The site on this DUF7344 domain-containing protein is a largely helical surface where aliphatic and aromatic side chains lie among charged and polar ones. A binder must cover the nonpolar groups without stranding their polar neighbors away from water.

Target: MNSDTTNAEQGSGDGSLPPNEIFDLLLNRRRRHALYFLSRRVGAVSIEELADGIAHREGTKRPDDRERISTGLHHIHLPKLVEAKVVTYDPATERVERLPACERLDPYLELAETDDLVHSPCPK

Starting design, an 80-residue minibinder: SSLDDAASELERLEREFERNLREDFRDAFEKAKEEIRRASDDDEDDLDEELRRLERLADRLFAPLVEIYRKAIRAAARRR

The two are predicted to dock like this:
Amino acid sequence: MNSDTTNAEQGSGDGSLPPNEIFDLLLNRRRRHALYFLSRRVGAVSIEELADGIAHREGTKRPDDRERISTGLHHIHLPKLVEAKVVTYDPATERVERLPACERLDPYLELAETDDLVHSPCPK
Amino acid sequence: SSLDDAASELERLEREFERNLREDFRDAFEKAKEEIRRASDDDEDDLDEELRRLERLADRLFAPLVEIYRKAIRAAARRR
């Protein structure tokens, strides 16, 4: 049986996130905050719950800010996260859920969260 | 010898991968900085703080992500 596994080394998409995609996903504050929120939840959440959670973490409750967050989620951040296969988005229910592949982000997300917490307002 | 040729080719490939990886990281980092500047309004102190936070995060992420590539290259070199 002839095996051409040497060619598979370069082009085999093993379903994992390449390091440059991890880097790009985590450099945006809104994407990090979305991922923090999802990591603390079991099951799917509505996009509105996600937008509210991000707005709360950023320390603003103005309606315009929440709408801007929701718009960015719809048009920029969720498409990137879905394309990377770390979340699912169901447009019929407008709900978002972590996929198992998102666990590959967890070590790097923990690094980022430590820095984010130091610079965040402390809870009372 | 063909073993020496294979080792030289792997070293060349390693340098090429590392350069391409650094270029991809730099492009992503510059794009993220541009996003922060575009979102920034009037407060230069907030802008500077956000840019410093981004730089620290990028530095903290860089080494472990580069190591993933280095391990893959070393594994390929062991198959010579």
């Amino acid at each position: 049986m002839n095996s051409d596994t040497t060619n598979a080394e370069q082009g085999s998409g093993d379903g994992s996130l390449p390091p440059n995609e991890i880097f790009d996903l985590l450099l945006n504050r809104r994407r990090r905050h979305a991922l923090y929120f999802l990591s603390r939840r079991v099951g799917a959440v509505s996009i509105e719950e996600l937008a509210d959670g991000i707005a709360h973490r950023e320390g603003t409750k103005r309606p315009d800010d929440r709408e801007r967050i929701s718009t960015g989620l719809h048009h920029i951040h969720l498409p990137k996260l879905v394309e990377a296969k770390v979340v699912t988005y169901d447009p019929a229910t407008e709900r978002v859920e972590r996929l198992p592949a998102c666990e590959r982000l967890d070590p790097y997300l923990e690094l980022a969260e430590t820095d984010d917490l130091v610079h965040s307002p402390c809870p009372k | 010898s063909s073993l020496d040729d294979a080792a030289s080719e792997l070293e060349r490939l390693e340098r090429e991968f590392e350069r391409n990886l650094r270029e991809d990281f730099r492009d992503a980092f510059e794009k993220a900085k541009e996003e922060i500047r575009r979102a920034s309004d009037d407060d230069e102190d907030d802008l500077d703080e956000e840019l410093r936070r981004l730089e620290r995060l990028a530095d903290r992420l860089f080494a472990p992500l580069v190591e993933i590539y280095r391990k893959a290259i070393r594994a390929a070199a062991r198959r010579r």

All structures, and all judgments of whether a change helps or harms binding, come from computation rather than measurement. Each trial modifies the best design so far, the incumbent, and is compared with it. Changes carry forward only where stated.

## Trial 1

With A28->S, L57->M and L61->Y, the design is predicted to bind much more weakly. In the incumbent, A28 on helix 1 touches target F23; on helix 2, L57 meets target R32 and A112, and L61 meets target F23 and Y108. The variant has no reliable pose, and the three changes cannot be separated.

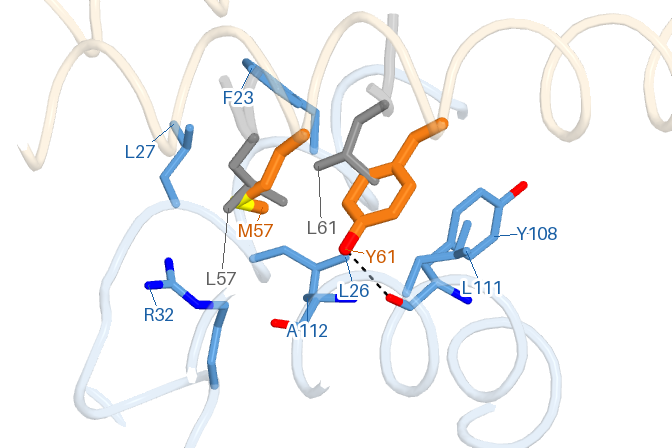
L61->Y and L57->M near target F23, R32 and Y108, with old side chains gray, new ones orange and target residues blue. In every panel, a dashed line is a polar contact in that particular model; a bond that most other predictions lack is treated as absent in the text.

## Trial 2

F25->K, E35->T and R78->A leave predicted affinity about unchanged. K25 keeps the phenylalanine's contact with target F23 but not those with P19 and N20. T35 only grazes target N28, to which the glutamate hydrogen-bonded, and position 78 stays off the interface. The changes may be individually neutral or may offset one another.

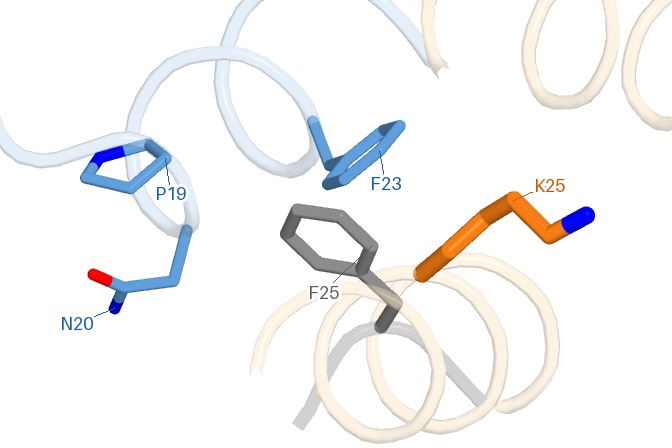
F25->K beside target P19, N20 and F23.

## Trial 3

The predicted effect of A28->P, L54->W and Y69->F is strongly negative. The original residues contact target F23, L27 and P19, respectively, and the variant cannot be placed with confidence. Proline could disrupt helix 1, or tryptophan could crowd target L27, but neither is tested alone.

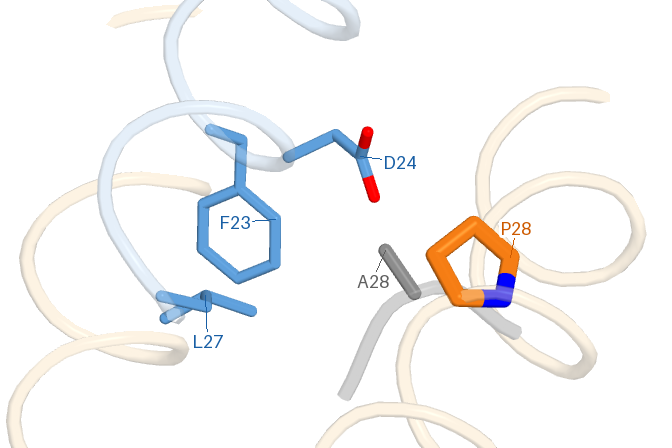
A28->P laid onto the earlier pose, near target F23, D24 and L27.

## Trial 4

Combining R53->M, L54->F and L65->F is expected to give a far weaker binder. Binder R53 lies against target H119, L54 against L27, and L65 against P19, I22, F23 and Y108. Two added rings may overfill this face, although no dependable pose emerges to show it.

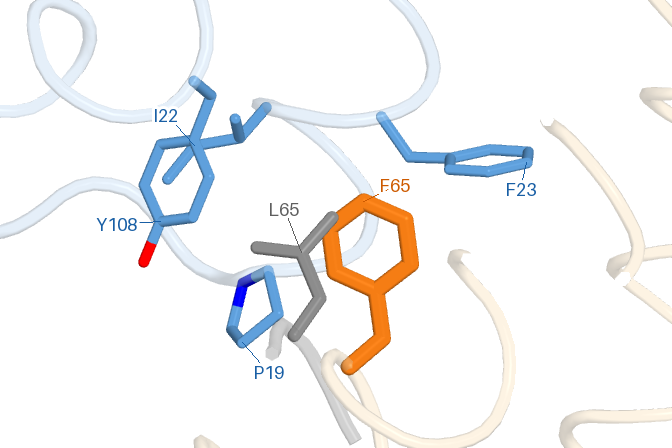
L65->F laid onto the earlier pose, among target P19, I22, F23 and Y108.

## Trial 5

With L65->V alone, predicted affinity decreases. Valine reaches the same four target residues as leucine, but nearby packing shifts: target F23 exchanges binder A58 and L61 for L21 and F62, and binder F25 loses target N20. These contacts do not clearly explain the decline; valine's β-branched shape, unfavorable in helices, may contribute.

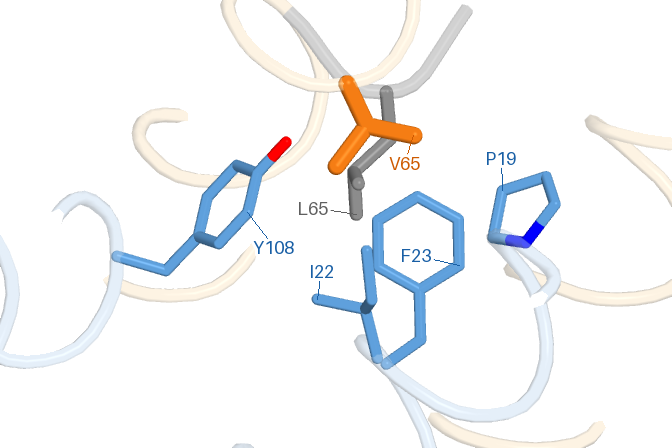
L65->V with target P19, I22, F23 and Y108.

## Trial 6

The L61->F variant is predicted to bind far more weakly. Leucine packs against target F23 and Y108, whereas phenylalanine yields no credible pose. Since both are nonpolar, the difficulty is probably the ring's size or shape.

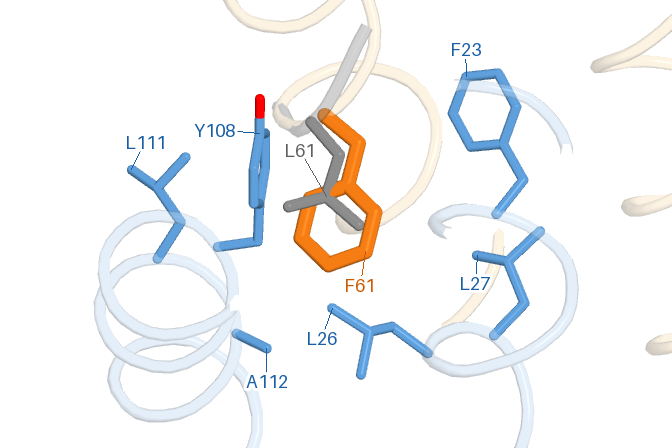
L61->F near target F23, L26, L27 and Y108.

## Trial 7

For E50->G, the predicted effect is large and negative. Binder E50 forms a salt bridge with target R29, and the variant's placement is uncertain. Glycine both removes the charge and tends to loosen helices, so either could be responsible.

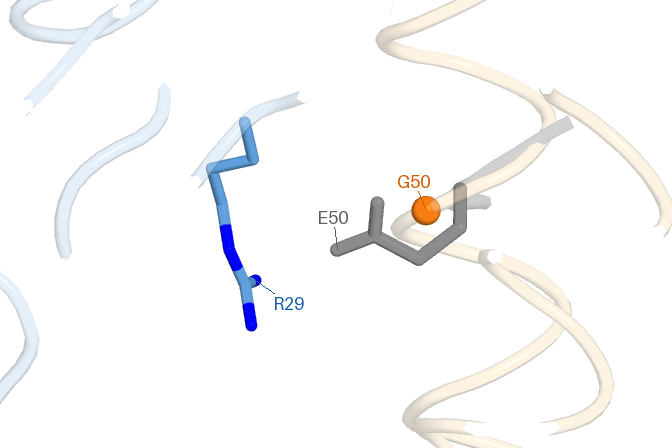
E50->G beside target R29.

## Trial 8

L61->K is expected to make a much weaker binder. It puts a charge where leucine meets target F23 and Y108, and no trustworthy pose results. Together with the phenylalanine and tyrosine variants, this suggests that position 61 needs a nonpolar side chain of about leucine's shape.

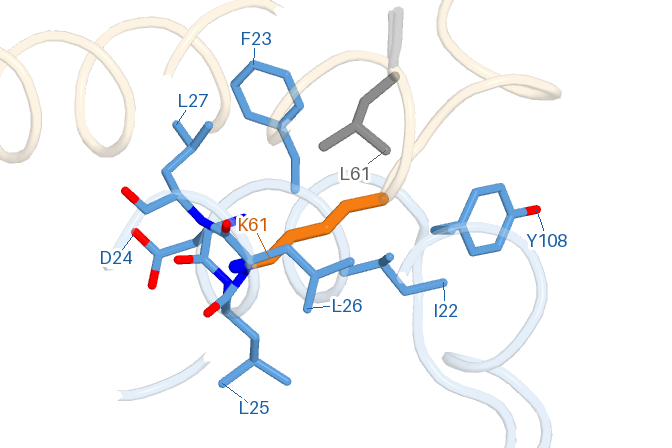
L61->K laid onto the earlier pose, near target I22, F23, L26 and Y108.

## Trial 9

Predicted affinity decreases sharply with E49->F, L57->M and L65->P. Binder E49 only brushes target H119, while L57 and L65 contact the site directly. The variant's binding mode is unresolved. A second proline immediately after binder P64 could distort helix 2, but the other changes remain suspects.

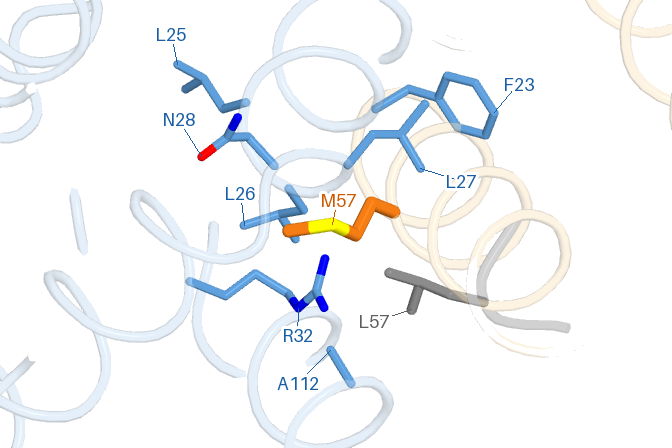
L57->M laid onto the earlier pose, near target L27, R32 and A112.

## Trial 10

With A28->Q, A63->E and P64->L, the design is predicted to bind more tightly and becomes the incumbent. Q28 keeps target F23 and adds target D24. L64 reaches target P107, Y108 and L111, where proline met only Y108, and E63 makes no steady contact. Target F23 again trades binder A58 and L61 for L21 and F62, and binder F25 loses target N20.

Wider coverage and a more regular helix 2 without its proline are plausible explanations, though no single change can be credited.

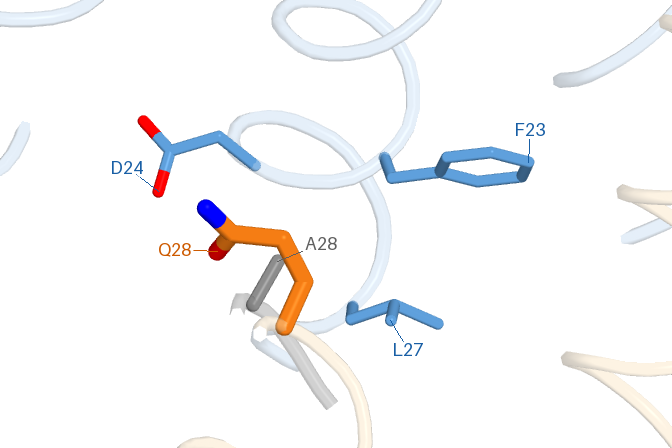
A28->Q with target F23, D24 and L27.

## Trial 11

D27->R has essentially no predicted effect. Neither side chain at this helix 1 position engages the target steadily, which probably explains why the charge reversal is tolerated.

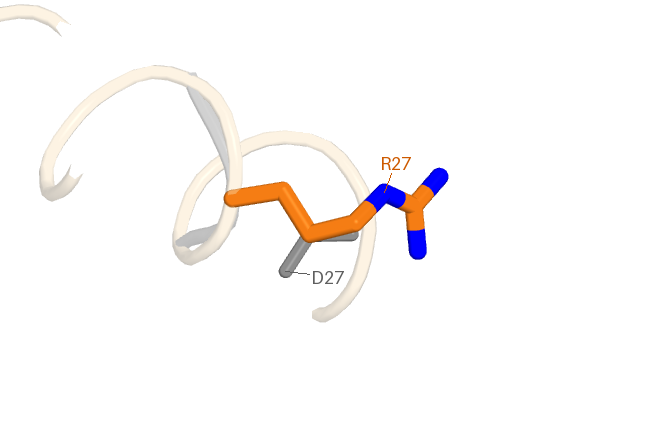
D27->R, with the old binder laid onto the new pose and no target residue close enough to draw.

## Trial 12

With L65->A, predicted affinity increases, and the change is carried forward. Alanine retains only target Y108, giving up P19, I22 and F23, while binder A58 gains target L27. A small, helix-favoring residue may let helix 2 settle better against the target. Shrinking alone is not a general explanation, since valine fared worse than leucine in the starting design.

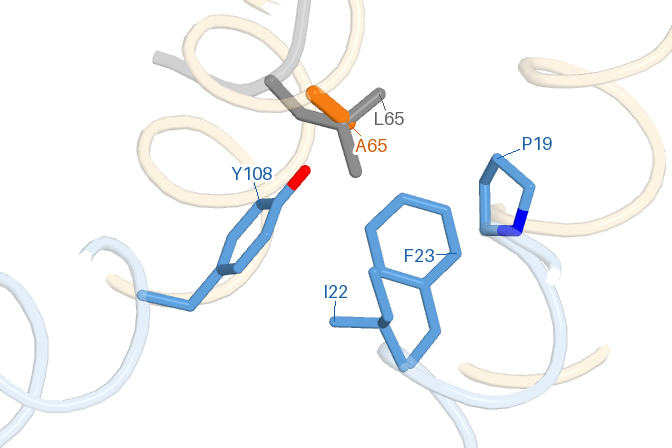
L65->A near target P19, I22, F23 and Y108.

## Trial 13

The A65->F variant is predicted to bind more weakly. Phenylalanine keeps target Y108 and restores contact with P19, I22 and F23. Touching more of the target evidently need not improve the fit, and the ring may be too bulky to sit comfortably here.

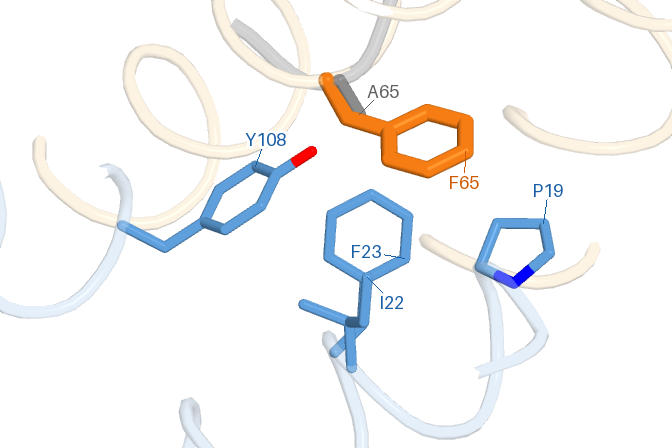
A65->F among target P19, I22, F23 and Y108.

## Trial 14

Predicted affinity holds level with L3->A. This position lies in the binder's N-terminal loop and has no lasting target contact before or after the change.

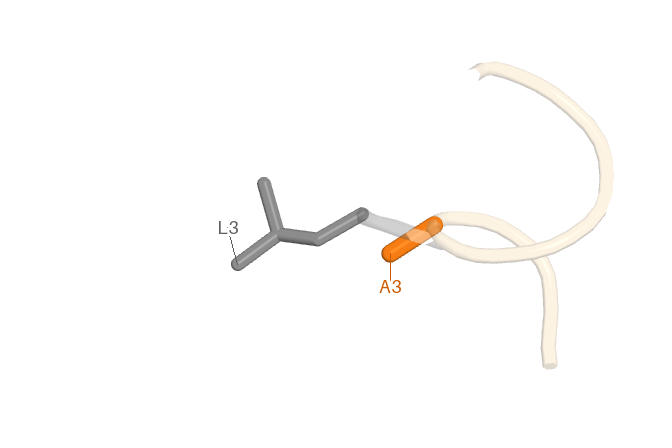
L3->A, with no target residue close enough to draw.

## Trial 15

D24->E, L54->F and F62->M together are expected to give a weaker binder. Binder E24 and M62 only skim target N20 and F23, respectively, against which their predecessors packed. F54 keeps target L27, but binder A58 loses it, perhaps displaced by the ring. Any of these losses could contribute.

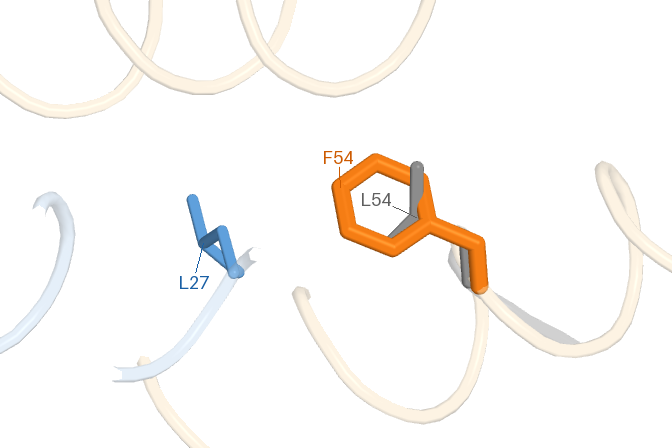
L54->F beside target L27.

## Trial 16

For F25->K alone, the predicted effect is positive, and the variant becomes the incumbent. Like phenylalanine, lysine packs against target F23, presumably through its methylene chain, with its charge free to remain solvated. Binder L61 also gains target L26, hinting at improved seating. The same change was part of a neutral set in trial 2, where both the accompanying changes and the parent design differed.

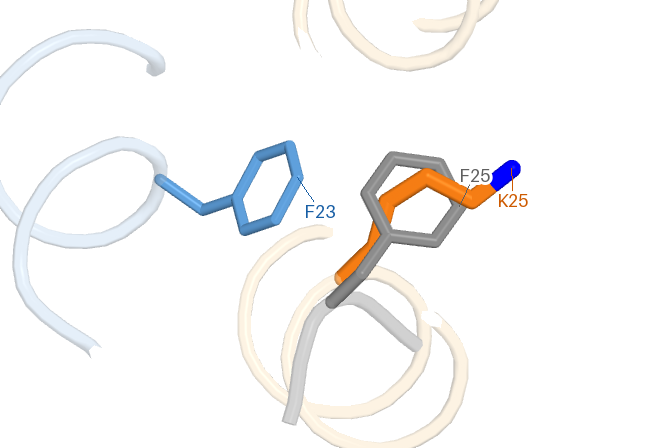
F25->K beside target F23.

## What the predictions favor

The best design carries F25->K, A28->Q, A63->E, P64->L and L65->A. It has a confidently modelled interface and is predicted to bind much more tightly than the start.

Final design: SSLDDAASELERLEREFERNLREDKRDQFEKAKEEIRRASDDDEDDLDEELRRLERLADRLFELAVEIYRKAIRAAARRR

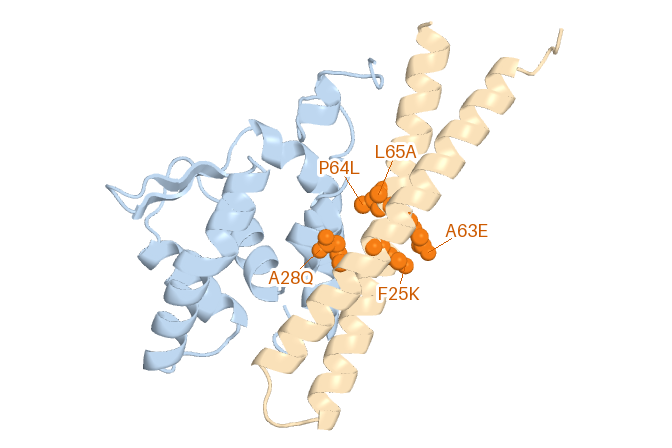
The final complex, with the target pale blue, the binder pale orange and side chains that differ from the start as orange spheres.

The predictions favor a mostly aliphatic face on binder helix 2. L54 and A58 cover target L27, L57 meets target R32 and A112, and L61 fits against target I22, L26 and Y108. L64, A65 and I68 gather around target Y108, with L64 and I68 also reaching P107. Position 65 does best with alanine among the residues tried.

Target F23 is surrounded by binder L21, K25, Q28 and F62, so long polar side chains can serve at positions 25 and 28. At the margin, binder R60 forms a salt bridge with target D115. E50 is worth retaining, although its initial salt bridge is absent from the final model.

The predictions argue against an aromatic ring or lysine at position 61, valine or phenylalanine at 65, and glycine at 50. Rings at 54 and added helical prolines also warrant caution, though they appear only in combinations.